# Reading an Interface, One Mutation at a Time

The target is 2-oxo-4-hydroxy-4-carboxy-5-ureidoimidazoline decarboxylase from Evansella.

Target sequence: MQEINEMNKNEFTACIGGVFEHSSAIAEAAWQHRPFQSLHELDNRLITAMYQSEPSTKLALLRAHPDLGTRMEISTASMQEQKNAGLTNLTEEEYHRFSLLNKSYTEKFGFPFIMAVKGQDKITILKKIESRLSNSSDVEMATGLKEVSKIVRFRLEALIDSSQRNGHRMHVERNN

Starting minibinder sequence: SEKEEELEELRELIEFAYENFMVLLKFYISSRKKYEKAKDMSEEDRKKSERILKVMKEDVIWNGKNLMKLIEEYRAKQ

The two are predicted to dock like this:
Amino acid sequence: MQEINEMNKNEFTACIGGVFEHSSAIAEAAWQHRPFQSLHELDNRLITAMYQSEPSTKLALLRAHPDLGTRMEISTASMQEQKNAGLTNLTEEEYHRFSLLNKSYTEKFGFPFIMAVKGQDKITILKKIESRLSNSSDVEMATGLKEVSKIVRFRLEALIDSSQRNGHRMHVERNN
Amino acid sequence: SEKEEELEELRELIEFAYENFMVLLKFYISSRKKYEKAKDMSEEDRKKSERILKVMKEDVIWNGKNLMKLIEEYRAKQ
């Protein structure tokens, strides 16, 4: 925590803000609440910053996420999450299924299907896309932001664990 | 160094993106050939197949562009 609390706004936004998919500027509001007493407080401030952001910022955040199984995201964090869920081992039939479901979801809601996939498998993910297609747009906007919150938490935990093991300053994740 | 670590991460992303692009391209080509060989398709089945192929083509193009962006980023950092 001490290393994070010593960051200026630019360092914090580049390093910690990287937990938001291609939307690191969201973290600027959270930086103003330093010093953080715990990882839990930092997580809560980041999530609050997201929910308090403008509707267009929330929509851009949702739209920045990759289609699961059919588009390889350009960040190391997203790549690792999809690889661990088995999304890089699709059969041709599974790829057809993901392609249609992802397209149907985005056509209906205007943003991609988002699910925190840590600890999940491709069959569960497919069933979730199918079930959530029946929801209203307002429900899916809220659900998408909730899933982003889970993704942010996992990424923040990974970032802190990596920094502690290496004993040096946190790396700025690659951005768009 | 930090620069060397960034280049190694980009290299891993490029290899990963390339492998996945090639798999998606293979699936698209395979699916396209199956559609072209199909006989006696209902109009409903034809429209469904055309939709699938259009989406797959869009995904292949997107992943190819993503791969090119990673390669350009890598070259810019060398």

Nothing here was measured in a laboratory: the structures, and every effect on binding, are a model's predictions.

## F16M and N20W

Is the binding of the binder to the target higher or lower after F16M and N20W are made together?

Prediction: Higher, by a plain margin. Both mutations are kept, giving a new working design.

Both positions are on the binder's first helix. Phe16 lay against the target's Met72, Met79, Lys83 and Thr88, while Asn20 met only Met72. Now Met16 makes just light contact with Met72 and Met79, and Trp20 covers Gly69, Thr70, Arg71, Met72, Met79 and Thr88. The binder's Ala17 also gains Met72, though its Asn66 loses a hydrogen bond to that residue's backbone. A likely reason is that a large aromatic ring suits this patch better than a small polar side chain, but the two mutations were not separated.

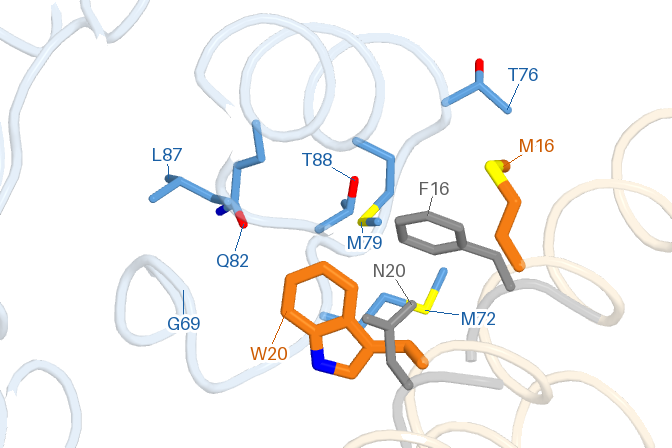
Close-up of F16M and N20W, with the old side chains gray, the new ones orange, and the target's Gly69, Met72, Thr76, Met79, Gln82, Leu87 and Thr88 blue. Throughout, dashed lines are the polar contacts of just the one model drawn; the text goes by what most predictions agree on, which may be fewer bonds.

## S31R and N66Q

If S31R and N66Q were made, would binding to the target suffer?

Prediction: Yes, it would suffer badly. The working design stays as it was.

Ser31, on the first helix, hydrogen-bonds to the target's Glu92 and His96 through its side chain, and to Glu92 through its backbone as well. Arg31 keeps only His96, bonding to it and resting against it. On the second helix, Asn66 has slight contact with Met72 and Ile74, whereas Gln66 settles on Ile74. Trp20 also loses Met79, and Ala17 loses Met72. Perhaps the longer Arg cannot replace the small Ser's link to Glu92, though the pair leaves the blame unassigned.

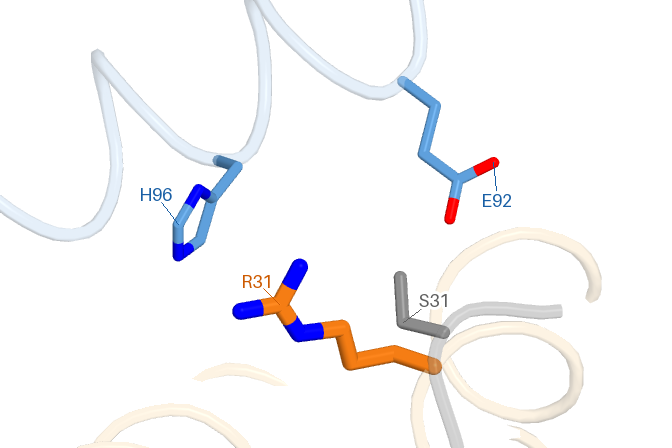
Close-up of S31R, with the target's Glu92 and His96.

## F27I and M56A

Do F27I and M56A do anything to binding at all?

Prediction: Not really; the pair is neutral. The working design is not replaced.

Phe27, on the first helix, touches the target's Leu90, Thr91, Glu92 and Tyr95. Ile27 holds on to Glu92 and Tyr95 only. Across on the second helix, Met56 sits against Tyr95 and His96, and Ala56 leaves just a light touch on Tyr95. Trp20 shifts too, gaining Leu90, Tyr95 and a hydrogen bond to the backbone of Thr70 while giving up Gly69 and Met79. Those gains may offset the contact lost by trimming two side chains.

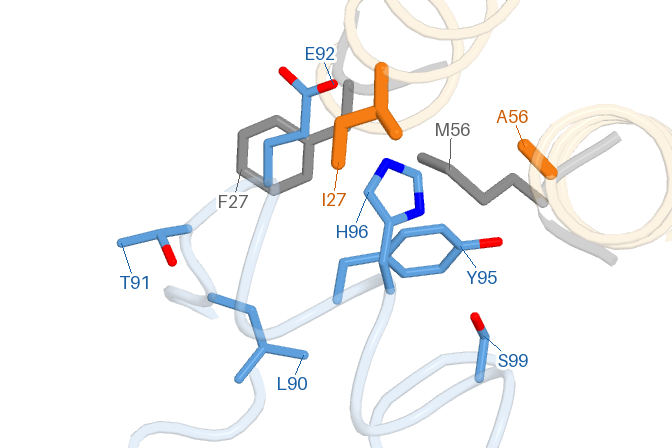
Close-up of F27I and M56A, with the target's Leu90, Thr91, Glu92, Tyr95, His96 and Ser99.

## E5R and N66Q

Can the variant with E5R and N66Q out-bind the working design?

Prediction: No, it falls plainly short, and neither mutation is carried forward.

Residue 5 is near the start of the first helix, at the edge of the interface. Glu5 only grazes the target's His168; Arg5 reaches Asn166, His168 and His171, but just as loosely. Gln66 again gains Ile74, and Ser31's backbone loses its hydrogen bond to Glu92. These modest changes do not clearly explain the drop.

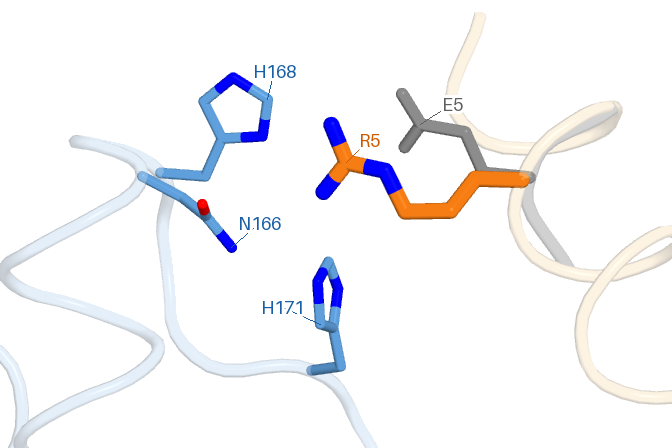
Close-up of E5R, with the old binder laid onto the new pose and the target's Asn166, His168 and His171 shown.

## L10K and D59V

Would you expect L10K and D59V to destabilise the binder–target complex?

Prediction: Yes, the complex is likely destabilised, and severely. The working design stands.

Leu10, on the first helix, has only a glancing contact with the target's Arg174, and Lys10 has no lasting one. Asp59, on the second helix, does more: it forms a salt bridge with Arg71 and a hydrogen bond to Tyr95, despite having the like-charged Asp67 nearby. In the variant the binder docks differently, leaving Val59 loosely near Leu39, Leu42 and Asp43. Losing the charge that pairs with Arg71 is a plausible cause, since Val can form neither of Asp59's bonds.

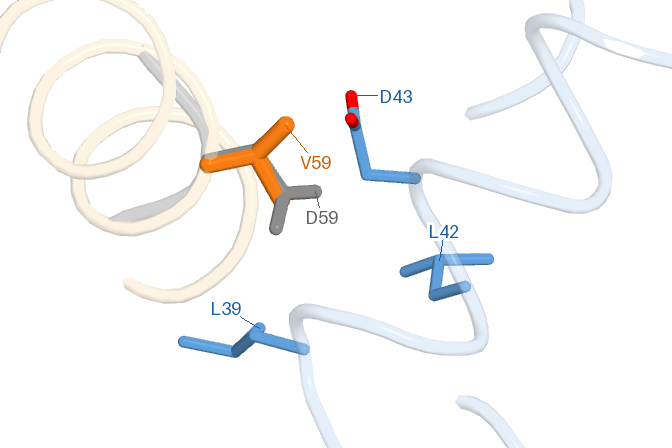
Close-up of D59V, with the old binder laid onto the new pose and the target's Leu39, Leu42 and Asp43 shown.

## S30D and K48L

Is the binding of the binder to the target higher or lower after S30D and K48L?

Prediction: Lower, by a plain margin. The working design keeps Ser30 and Lys48.

Ser30, on the first helix, hydrogen-bonds to the target's Glu92. Asp30 instead places a negative charge beside that negative residue. On the second helix, Lys48 hardly meets Leu100, while Leu48 makes a proper nonpolar contact with it. The likeliest reading is that repulsion at Glu92 outweighs the gain at Leu100.

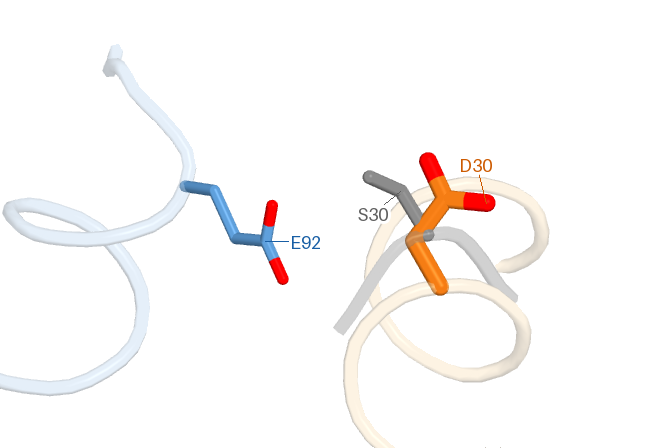
Close-up of S30D, with the target's Glu92.

## W20Y, K34Y and K77D

If W20Y, K34Y and K77D were made, would binding to the target suffer?

Prediction: Yes, by a wide margin. None of the three enters the working design.

The model cannot place this variant reliably, so there are no new contacts to read. What is at stake is clear from the old ones. Trp20 spans the target's Gly69, Thr70, Arg71, Met72, Met79 and Thr88. Lys34, further along the same helix, forms a salt bridge with Glu92, which an uncharged Tyr cannot do. Lys77, near the end of the chain, only brushes Arg174. The lost charge pair may contribute, but the three mutations cannot be told apart.

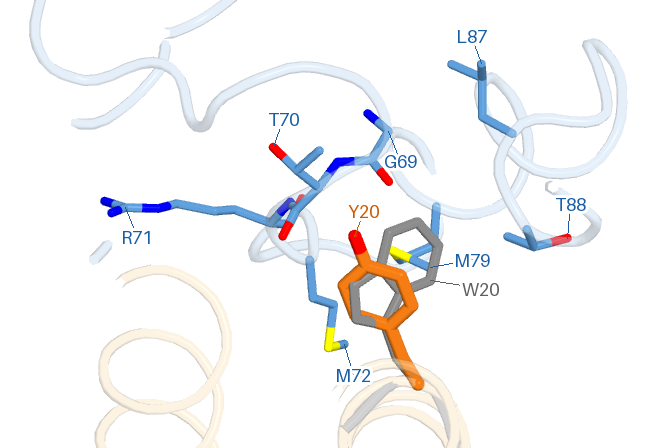
Close-up of W20Y, with the variant laid onto the earlier design's pose and the target's Gly69, Thr70, Arg71, Met72, Met79, Leu87 and Thr88 shown.

## L13V, W20Q and L24E

Do L13V, W20Q and L24E do anything to binding at all?

Prediction: Yes, together they weaken it greatly. The working design is untouched.

All three positions are on the first helix. Leu13 sits on the target's Ser75 and Thr76, Trp20 covers the patch around Met72 and Met79, and Leu24 meets Tyr95. In the variant the binder moves to other surroundings: Val13 lies on Arg63, Gln20 on Ala60, and Glu24 on Ser23, with hydrogen bonds to the backbone of Ser24 and Ala25. Ala17 loses Met72. Replacing two large nonpolar side chains with polar ones probably removes much of what holds this helix in place.

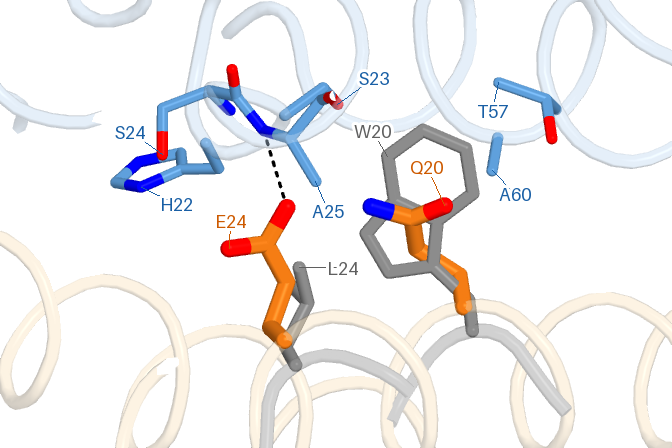
Close-up of W20Q and L24E, with the old binder laid onto the new pose and the target's His22, Ser23, Ser24, Ala25, Thr57 and Ala60 shown.

## M56L, E58Q and N66V

Can the variant with M56L, E58Q and N66V out-bind the working design?

Prediction: No, it falls far short, and the working design remains.

These positions are on the second helix, and again the model gives no dependable placement. Before the change, Met56 lies on the target's Tyr95 and His96, Glu58 forms a salt bridge with Lys103, and Asn66 lightly meets Met72 and Ile74. Gln58 has no charge to offer Lys103, which may cost something, but the old contacts alone do not account for so large a fall.

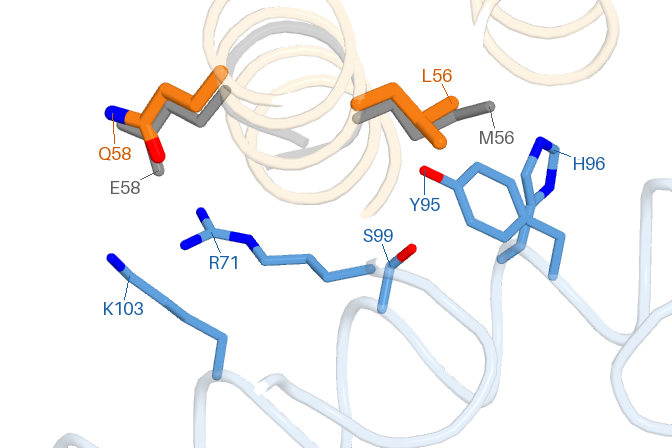
Close-up of E58Q and M56L, with the variant laid onto the earlier design's pose and the target's Arg71, Tyr95, His96, Ser99 and Lys103 shown.

## F27I, I52F and N66Q

Would you expect F27I, I52F and N66Q to destabilise the binder–target complex?

Prediction: No, the complex is likely stabilised, by a plain margin. All three mutations join the working design.

Ile27 again keeps the target's Glu92 and Tyr95 and gives up Leu90 and Thr91. On the second helix, Phe52 stays on His96 but loses Leu100, while Gln66 now rests on both Met72 and Ile74. Elsewhere, Leu13 gains Met79, Met16 gains Lys83 and Trp20 gains Gln82. The longer Gln66 may help by filling more space beside Met72 and Ile74. Yet N66Q also appeared in two weaker pairs, so its value seems to depend on its partners.

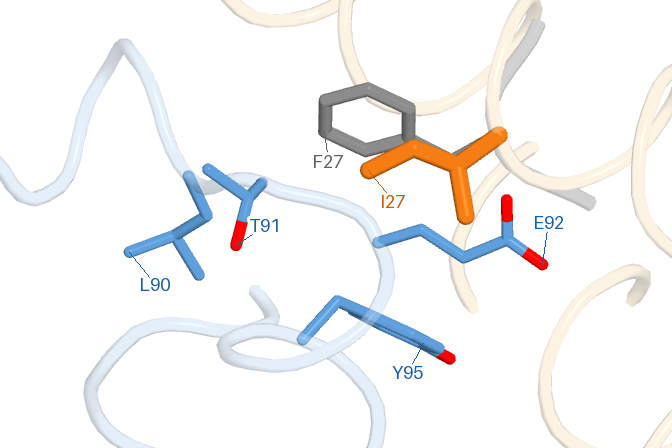
Close-up of F27I, with the target's Leu90, Thr91, Glu92 and Tyr95.

## A17P, E58A and E73V

Is the binding of the binder to the target higher or lower after A17P, E58A and E73V?

Prediction: Lower, by a large margin. The working design does not change.

On the first helix, Ala17 touches the target's Met72; Pro17 touches Met72 and Met79. On the second, residue 58 only skims Arg71 either way, but Glu73 has a salt bridge with Arg174 that Val73 loses entirely. Trp20 trades Arg71, Met79 and Gln82 for Thr70 and Leu90. Because proline tends to disrupt helices, Pro17 may do harm despite its added contact, alongside the lost salt bridge.

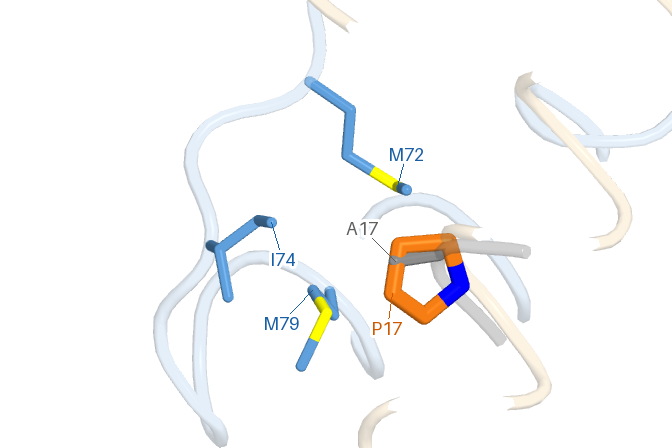
Close-up of A17P, with the target's Met72, Ile74 and Met79.

## A17I, N63Q and Q66M

If A17I, N63Q and Q66M were made, would binding to the target suffer?

Prediction: Yes, heavily. The working design keeps all three of its residues.

No trustworthy placement emerges for this variant. In the working design, Ala17 meets the target's Met72, and Asn63, on the second helix, hydrogen-bonds to the backbone of Thr70 and Met72 while lying against Met72. Gln66 rests on Met72 and Ile74. With all three positions close to Met72, the larger side chains at 17 and 63 may crowd it, but nothing here isolates one culprit.

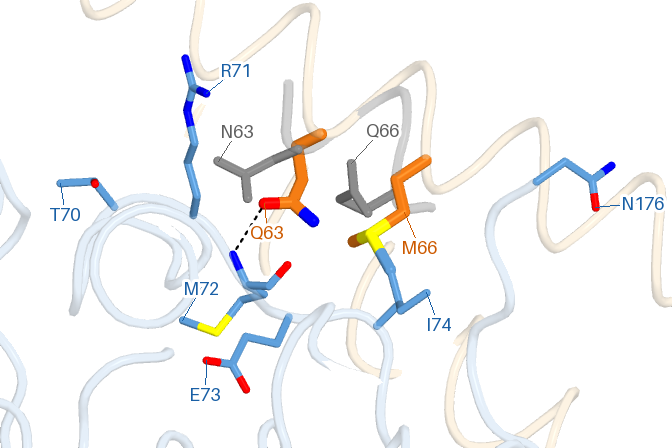
Close-up of N63Q and Q66M, with the target's Thr70, Arg71, Met72, Glu73, Ile74 and Asn176.

## A17S, I27F and E58D

Do A17S, I27F and E58D do anything to binding at all?

Prediction: Yes, they weaken it markedly. The working design holds its place.

Ser17 has only light contact with the target's Met72 and Met79, where Ala17 sat firmly on Met72. Phe27 regains Thr91 while keeping Glu92 and Tyr95, and residue 58 still just skims Arg71. Trp20 again swaps Arg71, Met79 and Gln82 for Thr70 and Leu90. A polar Ser may suit the nonpolar Met72 less well than Ala does, though that alone hardly explains a loss this large.

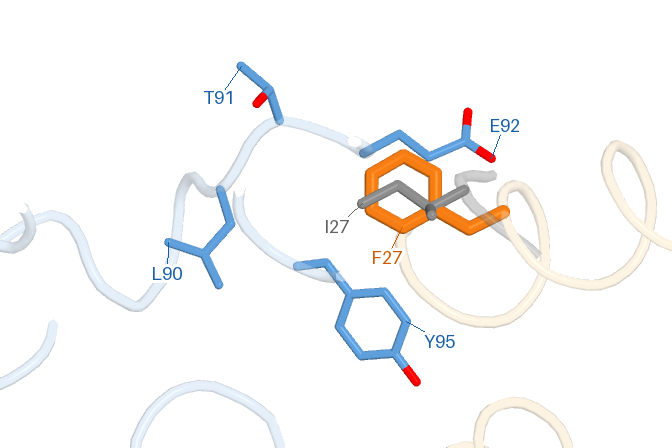
Close-up of I27F, with the target's Leu90, Thr91, Glu92 and Tyr95.

## V23N, V55T and M56A

Can the variant with V23N, V55T and M56A out-bind the working design?

Prediction: Yes, it can, by a plain margin. It becomes the working design.

Val23, on the first helix, touches the target's Asn89. Asn23 keeps that contact and adds a hydrogen bond from its side chain to the backbone of Leu90. On the second helix, residue 55 stays lightly placed near Tyr95 and Ser99, and Ala56 keeps Tyr95 but drops His96. Phe52 gains Tyr95. The new hydrogen bond is the most visible gain and may explain the improvement, though the three mutations arrived together.

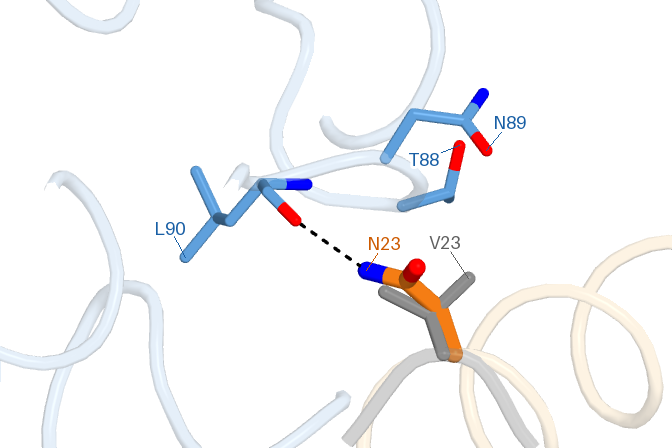
Close-up of V23N, with the target's Thr88, Asn89 and Leu90.

## W20M and W62Y

Would you expect W20M and W62Y to destabilise the binder–target complex?

Prediction: No, its stability likely stays about the same. The working design keeps both Trp residues.

Trp20 now lies on the target's Arg71, Met72, Met79, Gln82, Leu87 and Thr88, with a hydrogen bond to the backbone of Leu87. Met20 loses that bond, Gln82 and Leu87, but gains Thr70. On the second helix, Trp62 covers Pro66, Arg71 and Met72, while Tyr62 keeps only Arg71. Glu9 gains a backbone hydrogen bond to Thr76, and Leu70 loses Ile74. Met is also large and nonpolar, which may be why it can stand in for Trp20.

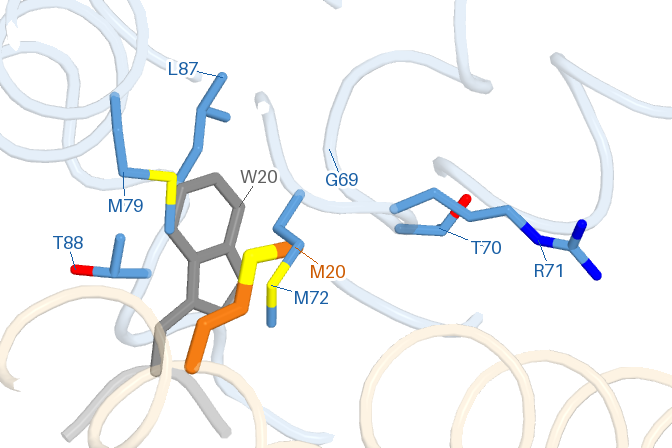
Close-up of W20M, with the target's Gly69, Thr70, Arg71, Met72, Met79, Leu87 and Thr88.

## M16W and N63Y

Is the binding of the binder to the target higher or lower after M16W and N63Y?

Prediction: Lower, by a large margin. Neither mutation is adopted.

Met16 sits on the target's Met79, Gln80 and Lys83; Trp16 drops Gln80 and adds Ile74 and Thr88. Tyr63 gains Arg71 and Ile74 and still hydrogen-bonds to the backbone of Met72, but loses the bond to Thr70. Meanwhile Leu13 loses Met79, Ala17 loses Met72 and Trp20 loses Arg71. Two bulky rings may push these neighbors out of place, so the contacts gained come at a price.

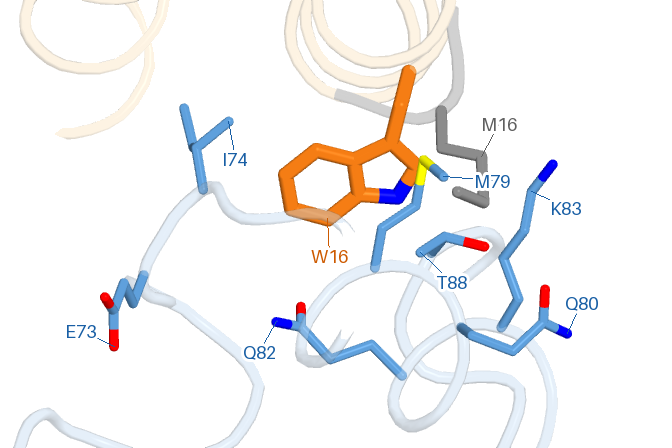
Close-up of M16W, with the target's Glu73, Ile74, Met79, Gln80, Gln82, Lys83 and Thr88.

## The final design

The overall best is the working design reached with V23N, V55T and M56A. It also carries F16M, N20W, F27I, I52F and N66Q, and its binding is predicted to be far stronger than the starting design's.

Final sequence: SEKEEELEELRELIEMAYEWFMNLLKIYISSRKKYEKAKDMSEEDRKKSERFLKTAKEDVIWNGKQLMKLIEEYRAKQ

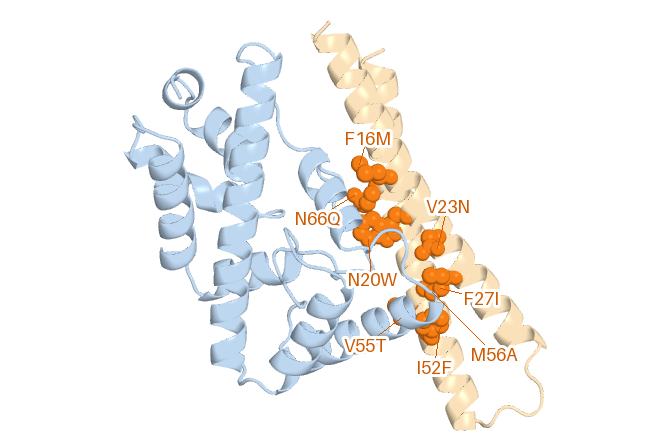
The whole final complex, with the target pale blue, the binder pale orange, and the side chains that differ from the start shown as orange spheres.

## What this target wants from a binder

The predictions favor a first helix with a nonpolar face. Position 20 carries much of it, over the target's Met72, Met79 and Thr88: Trp serves well and Met about equally, while Tyr and Gln appear only in much weaker combinations. Leu13 and Leu24 support it. Position 17 seems to want a small Ala, since Pro, Ile and Ser all came with large losses, though never alone. Met is the safer choice at 16.

Around the target's Glu92, the predictions favor Ser30, Ser31 and Lys34, and advise against adding negative charge. Nearby, Asn23 offers a hydrogen bond to the backbone of Leu90. Near Tyr95, Ile27, Phe52 and Ala56 work together in the final design, so large side chains are not needed everywhere.

On the second helix, acids suit two positions: Asp59 pairs with the target's Arg71, and Glu73 with Arg174. Asn63 holds the backbone of Thr70 and Met72, and both larger replacements came with steep losses. Gln66 is useful in the final setting but not in every one. Position 62 appears to accept Trp or Tyr.

Above all, avoid judging a mutation by added contacts alone. Several variants gained some and were still predicted to bind worse, and where mutations came together, their separate effects remain open.